# Editing a minibinder against L-2-amino-thiazoline-4-carboxylic acid hydrolase

The binder covers a largely helical surface of this bacterial enzyme, where methionine and aromatic side chains lie among lysines and aspartates, with loops and strands along the border. The binder is a 78-residue miniprotein that meets this surface mainly through its first strand and the following loop. Every structure here is a model, and every binding outcome is computed from such models rather than measured.

Target sequence: MSIFEKIDKADLKELLIKNWMTHDAMWLYHCVNECGIDKMNTINQAAVKSMASIEIQRIRKLLGIPKDKKIETIEELMAIMETAMEIVKGDFMDFTYSATPEGVLSWKWNKCFAYDGIKSLGLLDDYKCGILIRINSWLDTLGIKYEITPVIDKCIMHTKGRCEGEYRIFL

Starting binder: MELVHIFDFLDKNGTGDLYAFFKDDNGNEVFLDADFEYDEDTGDLYVYYDEELRDQAEVVQEYYEEEGYTFHLHVVDR

Each round edits the incumbent, the best binder so far, which is initially the starting design. Edited positions always belong to the binder.

## Round 1: phenylalanine 7 to histidine, leucine 10 to valine, glutamate 67 to lysine

Do these edits make a better or a worse binder?

Prediction: Neither; it stays comparable.

In the first strand, Phe7 lies against target Thr22, Ala25, Met26 and Phe113; the smaller, more polar histidine keeps only Phe113. Loop position 10 loses its backbone hydrogen bond to target Lys111. In the helix, Lys67 replaces a salt bridge to target Lys119 with neighboring positive charges. Binder Lys23 also loses its hydrogen bond to target Tyr29, while binder His5 gains one to target Ser120. The contacts do not explain why so many losses are tolerated. The incumbent stays.

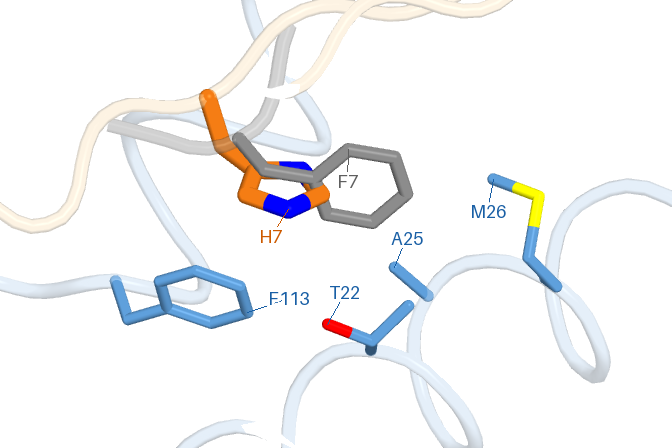
Phenylalanine 7 to histidine beside target Thr22, Ala25, Met26 and Phe113, with the old side chain gray, the new one orange and target residues blue. In every panel, a dashed line is a polar contact in that particular model; the description keeps to bonds found in a majority of the models.

## Round 2: glycine 43 to asparagine

Which direction does binding move with this edit?

Prediction: Nowhere; it stays flat.

Position 43, in the fourth strand, has no lasting contact with the target as either residue, which probably accounts for the indifference. Gly43 remains.

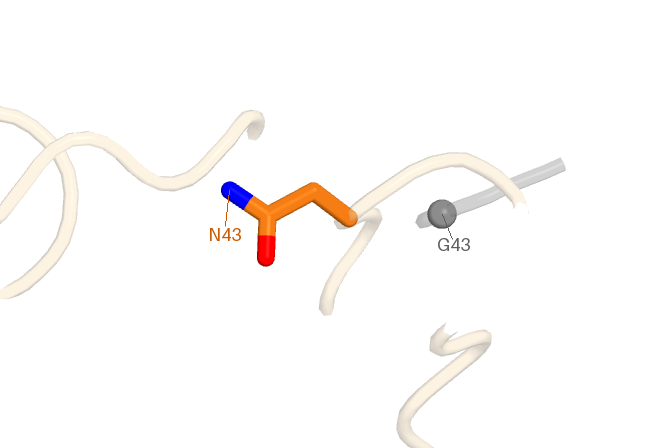
Glycine 43 to asparagine, with no target residue near enough to draw.

## Round 3: histidine 5 to valine, isoleucine 6 to histidine, phenylalanine 9 to tryptophan

Could these edits weaken the interaction?

Prediction: Unlikely; it should stay similar.

First-strand His5 touches target Ala25, Met26, Gly117 and Leu121, whereas valine reaches only Leu121. His6 preserves the backbone hydrogen bond to target Ser120, a bond that needs no particular side chain. In the loop, Trp9 retains target Lys18, Phe92 and Phe113 and adds Met21. Binder Phe7 trades target Thr22 for Gly117, and binder Lys23 and Tyr63 lose contacts. Gains and losses may cancel, and nothing is kept.

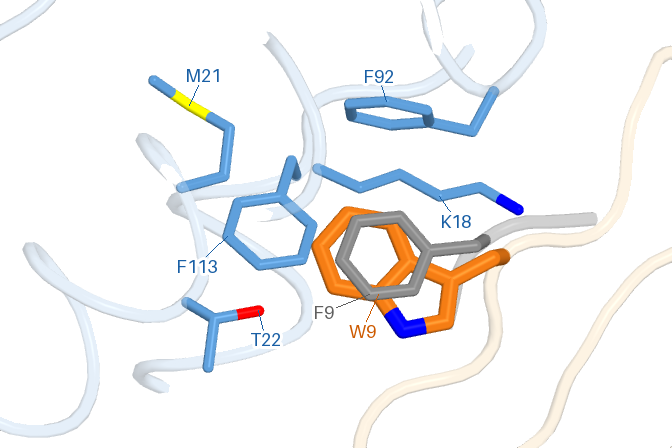
Phenylalanine 9 to tryptophan among target Lys18, Met21, Thr22, Phe92 and Phe113.

## Round 4: lysine 12 to proline

Might this variant be expected to bind more poorly?

Prediction: No; binding should be similar.

Loop residue Lys12 rests against target Asp94 and forms a salt bridge with it. Proline gives that up and only grazes target Asp91. The bridge seems to be worth little, perhaps because water competes for both charges. The incumbent is unchanged.

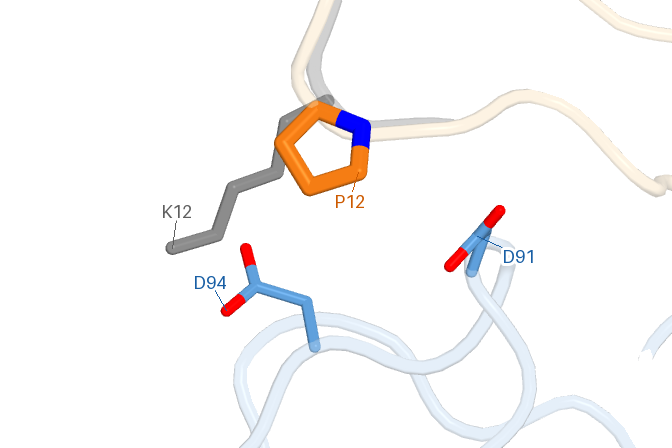
Lysine 12 to proline near target Asp91 and Asp94.

## Round 5: valine 4 to isoleucine, aspartate 8 to proline, phenylalanine 21 to isoleucine

Is this variant a stronger binder than the incumbent?

Prediction: No, equivalent.

Position 4 still touches target Tyr29, and second-strand position 21 still touches target Met26. At the end of the first strand, Asp8 pairs with target Lys111 but sits near the like charge of target Asp116. Proline removes both attraction and repulsion and leans on Asp116, plausibly an even exchange. These edits are dropped.

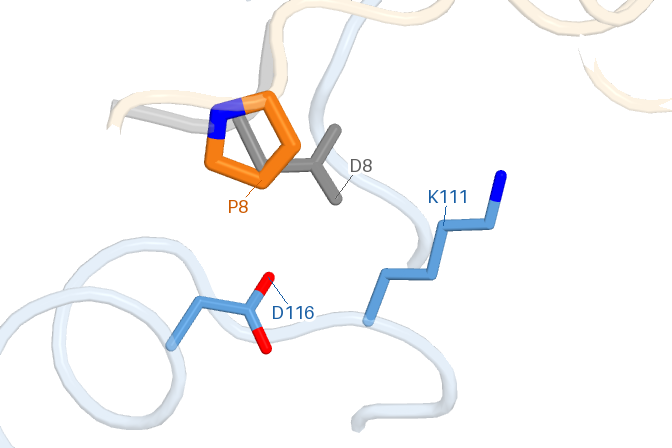
Aspartate 8 to proline beside target Lys111 and Asp116.

## Round 6: isoleucine 6 to phenylalanine, phenylalanine 7 to tyrosine, glutamate 67 to proline

Does this combination turn the binder into a better or a worse one?

Prediction: A worse binder.

The model no longer places the binder reliably, so new contacts cannot be read. Previously, Ile6 met target Ser120, Phe7 lay on a mostly nonpolar patch, and Glu67 paired with target Lys119. Proline could disturb the binder's helix, or the added bulk and hydroxyl could fit poorly, but no edit is isolated. All are discarded.

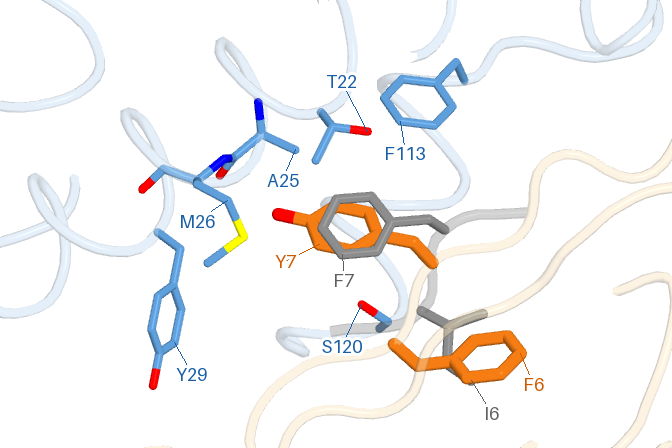
Phenylalanine 7 to tyrosine and isoleucine 6 to phenylalanine, with target Thr22, Ala25, Met26, Tyr29, Phe113 and Ser120.

## Round 7: valine 4 to isoleucine, aspartate 17 to glutamate, glutamate 29 to tyrosine

Which way do these edits move binding?

Prediction: Nowhere; it stays level.

Ile4 keeps target Tyr29, and second-strand Glu17 keeps the salt bridge to target Lys18. In the third strand, binder position 29 only brushes target His30, before and after. Binder His5 loses target Leu121, and binder Lys23 loses its hydrogen bond. The edits create no new interaction, and the incumbent stays.

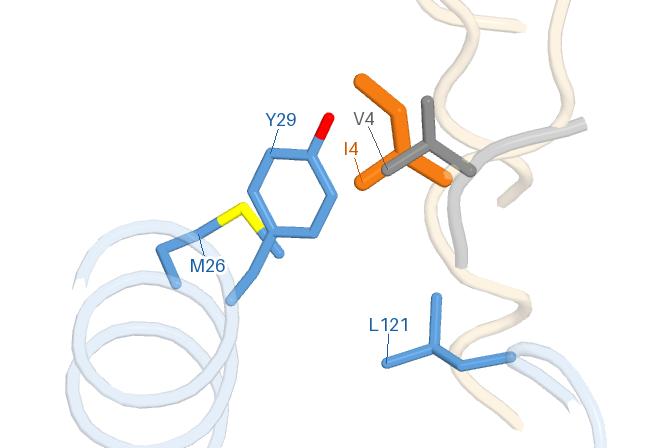
Valine 4 to isoleucine near target Met26, Tyr29 and Leu121.

## Round 8: histidine 5 to proline, isoleucine 6 to proline

Could this pair weaken the interaction?

Prediction: Yes, it likely weakens it greatly.

No dependable bound arrangement emerges. The original residues lie in the middle of the first strand, with His5 against the target's helices and the backbone of Ile6 bonded to target Ser120. Proline has no amide hydrogen to donate and restricts the backbone, so two in succession probably distort this strand. Neither is kept.

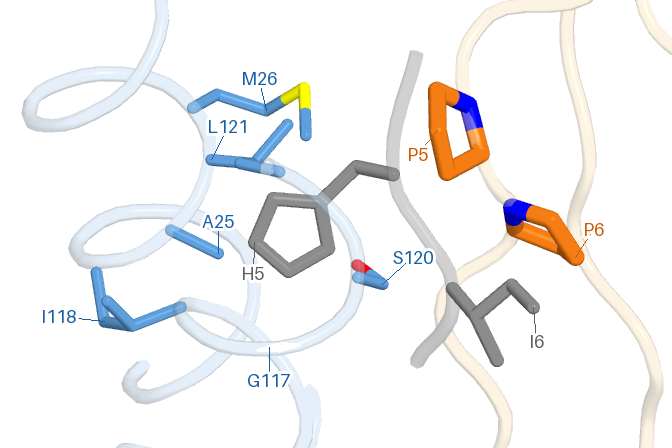
Histidine 5 and isoleucine 6 to proline, with target Ala25, Met26, Gly117, Ile118, Ser120 and Leu121.

## Round 9: aspartate 17 to glutamate

Should poorer binding be expected from this edit alone?

Prediction: No; binding should be similar.

Both acids form the salt bridge with target Lys18, whose long, flexible side chain can presumably accommodate either length. Asp17 remains.

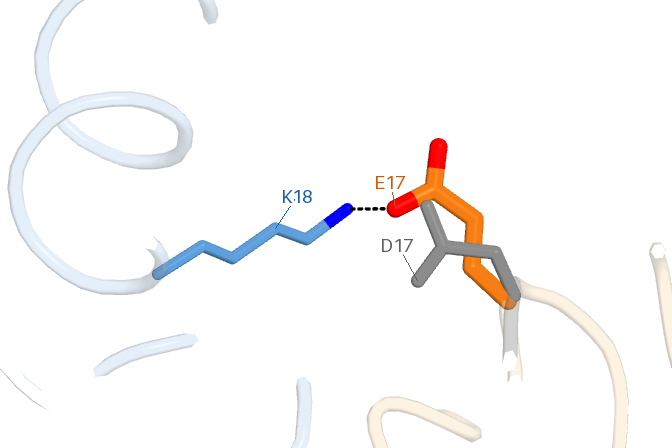
Aspartate 17 to glutamate beside target Lys18.

## Round 10: aspartate 8 to lysine, phenylalanine 9 to tyrosine

Does this variant bind more strongly than the incumbent?

Prediction: No, more weakly.

The binder's placement becomes uncertain. Lys8 would put a positive charge where aspartate pairs with target Lys111, and Tyr9 would bring a hydroxyl toward target Phe92 and Phe113. Proline at 8 and tryptophan at 9 are tolerated in earlier combinations, so charge reversal or misplaced polarity may be responsible, though the two cannot be separated. The incumbent stays.

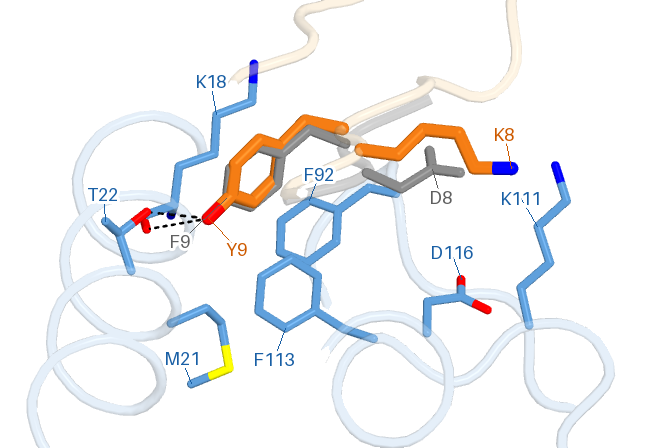
Phenylalanine 9 to tyrosine and aspartate 8 to lysine, with target Lys18, Met21, Thr22, Phe92, Lys111, Phe113 and Asp116.

## Round 11: valine 4 to isoleucine

On its own, does this edit make a better or a worse binder?

Prediction: Neither; it stays comparable.

Both branched, nonpolar side chains rest on the ring of target Tyr29, and the extra carbon finds no new partner. Val4 remains.

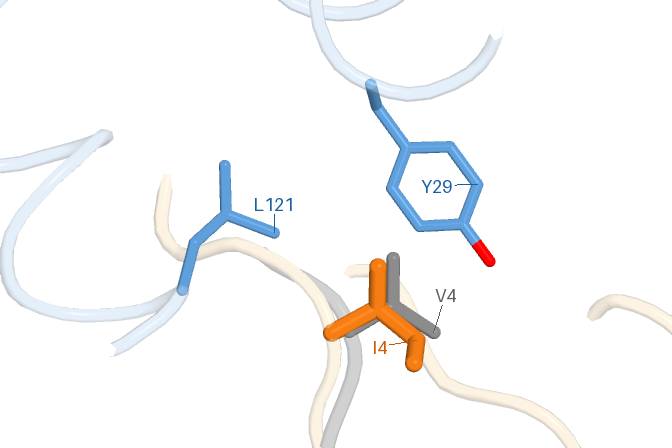
Valine 4 to isoleucine near target Tyr29 and Leu121.

## Round 12: histidine 5 to glycine, phenylalanine 7 to tryptophan, glutamate 29 to leucine

Which direction does binding move with these edits?

Prediction: Upward, by a large margin.

Gly5 gives up the histidine's packing and merely skims target Ser120 and Leu121. Trp7 keeps target Ala25 and Phe113, leaves Thr22 and Met26, and reaches Gly117 and Ile118. Gly117 is one of the target residues histidine had covered, so shrinking position 5 may make room for the larger ring. Leu29 now lies against target Tyr29, a nonpolar contact that glutamate lacked. Binder Ile6 loses its packing against target Ser120 but keeps the backbone bond.

The credit belongs to the edits as a set, and all three enter the new incumbent.

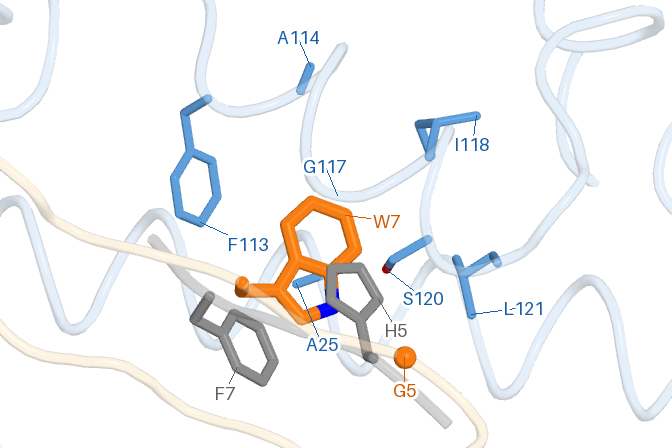
Phenylalanine 7 to tryptophan and histidine 5 to glycine, with target Ala25, Phe113, Ala114, Gly117, Ile118, Ser120 and Leu121.

## Round 13: valine 4 to asparagine, leucine 29 to glutamate, glutamate 67 to glutamine

Could these edits weaken the hold on the target?

Prediction: Yes, they likely weaken it.

Asn4 still touches target Tyr29, while Glu29 replaces packing against that tyrosine with a hydrogen bond. Gln67 reduces the salt bridge with target Lys119 to a hydrogen bond. Binder Trp7 gains target Met26, Tyr29 and Leu121, apparently without compensating. One reading is that the tyrosine's ring prefers nonpolar neighbors, although the lost charge may contribute. The incumbent stays.

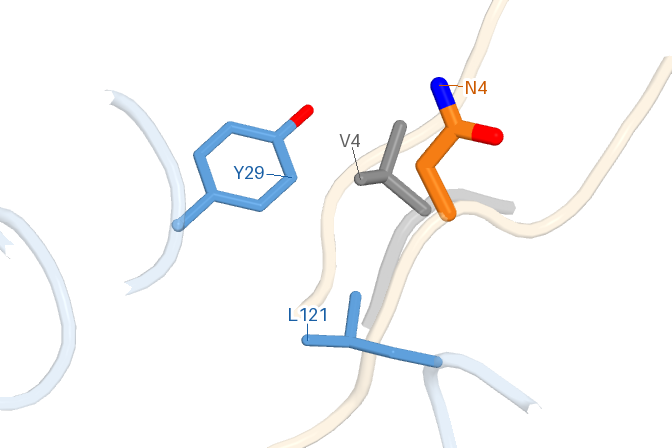
Valine 4 to asparagine near target Tyr29 and Leu121.

## Round 14: leucine 3 to phenylalanine

Might this variant be expected to bind the target more poorly?

Prediction: No; it should bind better.

Leu3, early in the first strand, has no persistent target contact, and phenylalanine only brushes target Ser120. However, binder Phe21 gains contact with target Leu121. The benefit may therefore be indirect, with the new ring adjusting how the binder's sheet sits. Phe3 is carried forward.

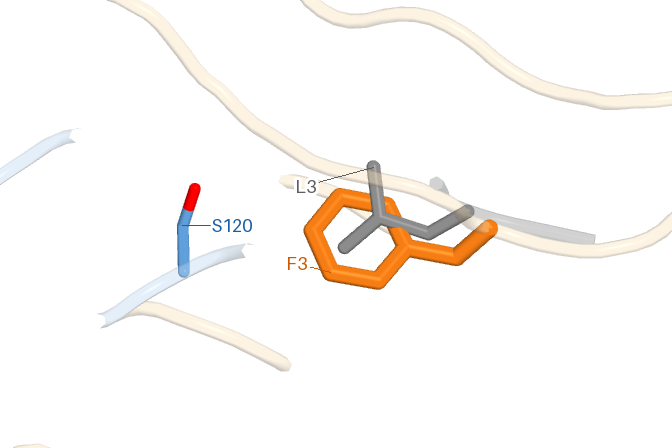
Leucine 3 to phenylalanine near target Ser120.

## Round 15: phenylalanine 21 to isoleucine

Is this variant a stronger binder than the incumbent?

Prediction: No, far weaker.

Phe21 now spans target Met26, Tyr29 and Leu121, and the shorter isoleucine loses them all. A new contact between binder Phe9 and target Met21 does not make up for it. The same edit is tolerated within round 5, where phenylalanine touches only Met26 and isoleucine can do likewise. The ring seems to have become important as its surroundings changed, perhaps covering surface that His5 vacated. Phe21 remains.

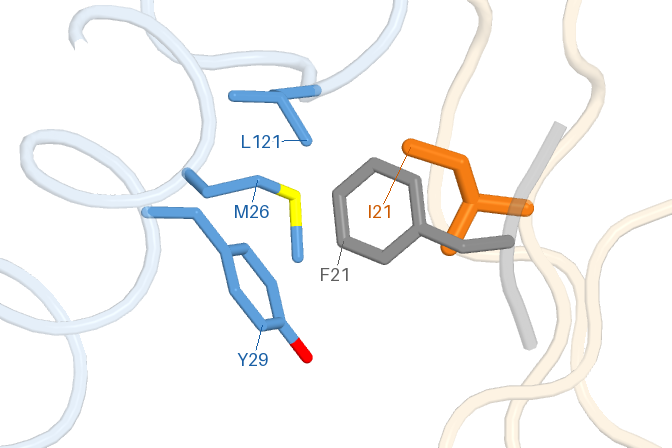
Phenylalanine 21 to isoleucine beside target Met26, Tyr29 and Leu121.

## Round 16: isoleucine 6 to valine, aspartate 33 to glutamine

Does this pair make a better or a worse binder?

Prediction: A better binder.

Val6 keeps the backbone hydrogen bond to target Ser120, and third-strand position 33 stays clear of the target as either residue. The contacts do not explain the gain or assign it to one edit. Both are carried forward.

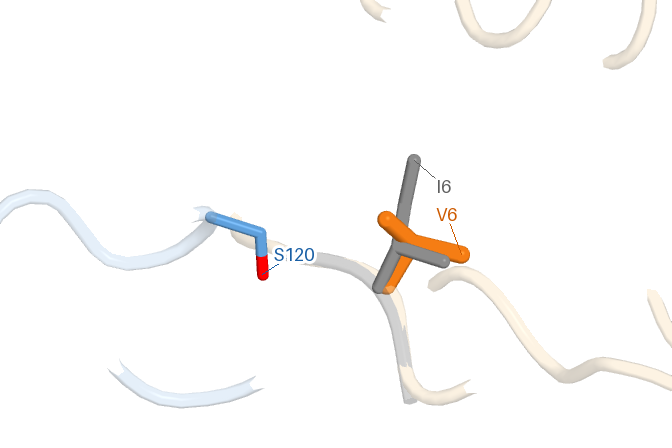
Isoleucine 6 to valine beside target Ser120.

## Round 17: leucine 10 to glutamate

Which direction does binding move with this edit?

Prediction: Downward.

In this incumbent, loop residue Leu10 only lightly touches target Asp91, Phe92 and Lys111. Glutamate gains a salt bridge to Lys111, but binder Asp11 loses contact with target Asp91. Another acid in an already acidic loop may shift it, at a cost the bridge cannot repay. Leu10 remains.

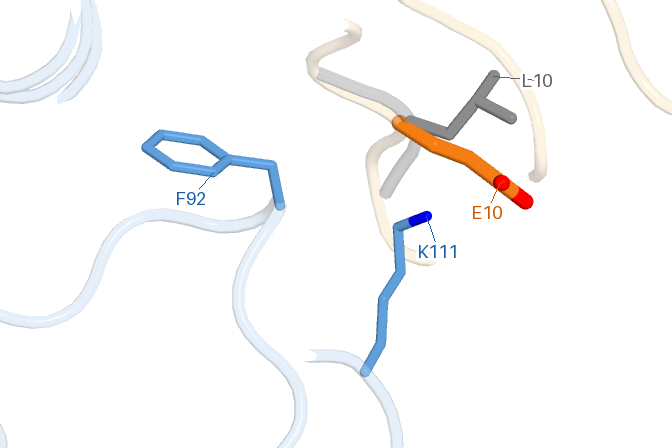
Leucine 10 to glutamate near target Phe92 and Lys111.

## Round 18: glycine 5 to leucine, tryptophan 7 to tyrosine, aspartate 17 to isoleucine

Could these edits weaken the interaction?

Prediction: Yes, they likely weaken it.

Leu5 settles against target Leu121, but Tyr7 keeps only target Ala25 and Phe113, losing Gly117 and Ile118. Ile17 abandons the salt bridge to target Lys18. Binder Tyr19 loses target Thr22 and Met26, and binder Phe21 loses target Tyr29, while binder Phe9 and Glu67 gain packing against target Met21 and Lys119, respectively. Bulk at position 5 may hold the sheet away, but the smaller ring and missing charge are also candidates. None is kept.

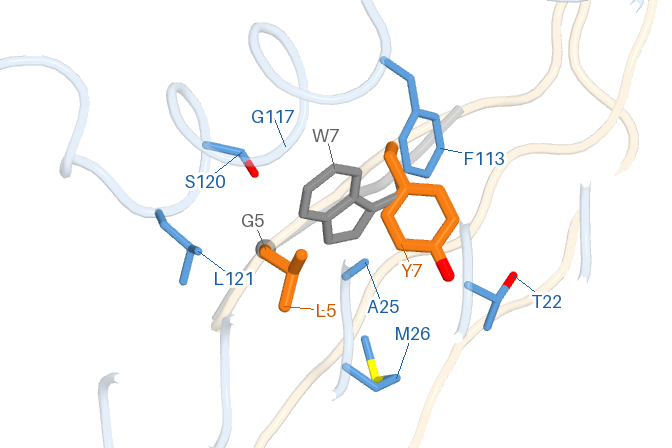
Tryptophan 7 to tyrosine and glycine 5 to leucine, with target Thr22, Ala25, Met26, Phe113, Gly117, Ser120 and Leu121.

## The final design

The best design is the incumbent from round 16, carrying Phe3, Gly5, Val6, Trp7, Leu29 and Gln33. It is predicted to bind far better than the start, with a confidently modeled interface.

Final binder: MEFVGVWDFLDKNGTGDLYAFFKDDNGNLVFLQADFEYDEDTGDLYVYYDEELRDQAEVVQEYYEEEGYTFHLHVVDR

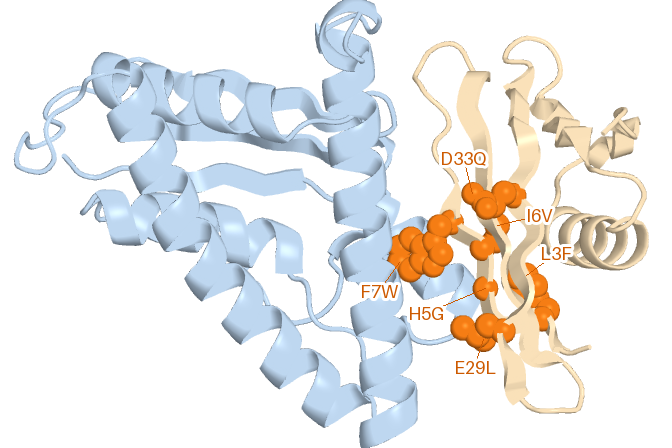
The final complex, with the target pale blue, the binder pale orange and side chains that differ from the start as orange spheres.

## What this target wants from a binder

The predictions favor aromatic and nonpolar cover over the target's helices. Binder Trp7, paired with glycine at 5, reaches target Ala25, Phe113, Gly117 and Ile118, while binder Phe9 meets target Lys18, Phe92 and Phe113. Binder Phe21, the position best supported by a single edit, needs its ring to span target Met26, Tyr29 and Leu121. Binder Tyr19 and Phe31 also cover target Met26, and binder Val4 and Leu29 flank target Tyr29. Phenylalanine at 3 helps, apparently indirectly.

Position 6 keeps a backbone hydrogen bond to target Ser120. Acids at binder positions 8, 17 and 67 pair with target Lys111, Lys18 and Lys119, although none is shown to be essential.

The predictions argue against consecutive prolines in the first strand, isoleucine at 21 in the final setting, and glutamate at 10 despite its salt bridge. With less certainty, because the edits come in groups, they also disfavor tyrosine at 7 or 9, lysine at 8, and polar replacements at 4 and 29.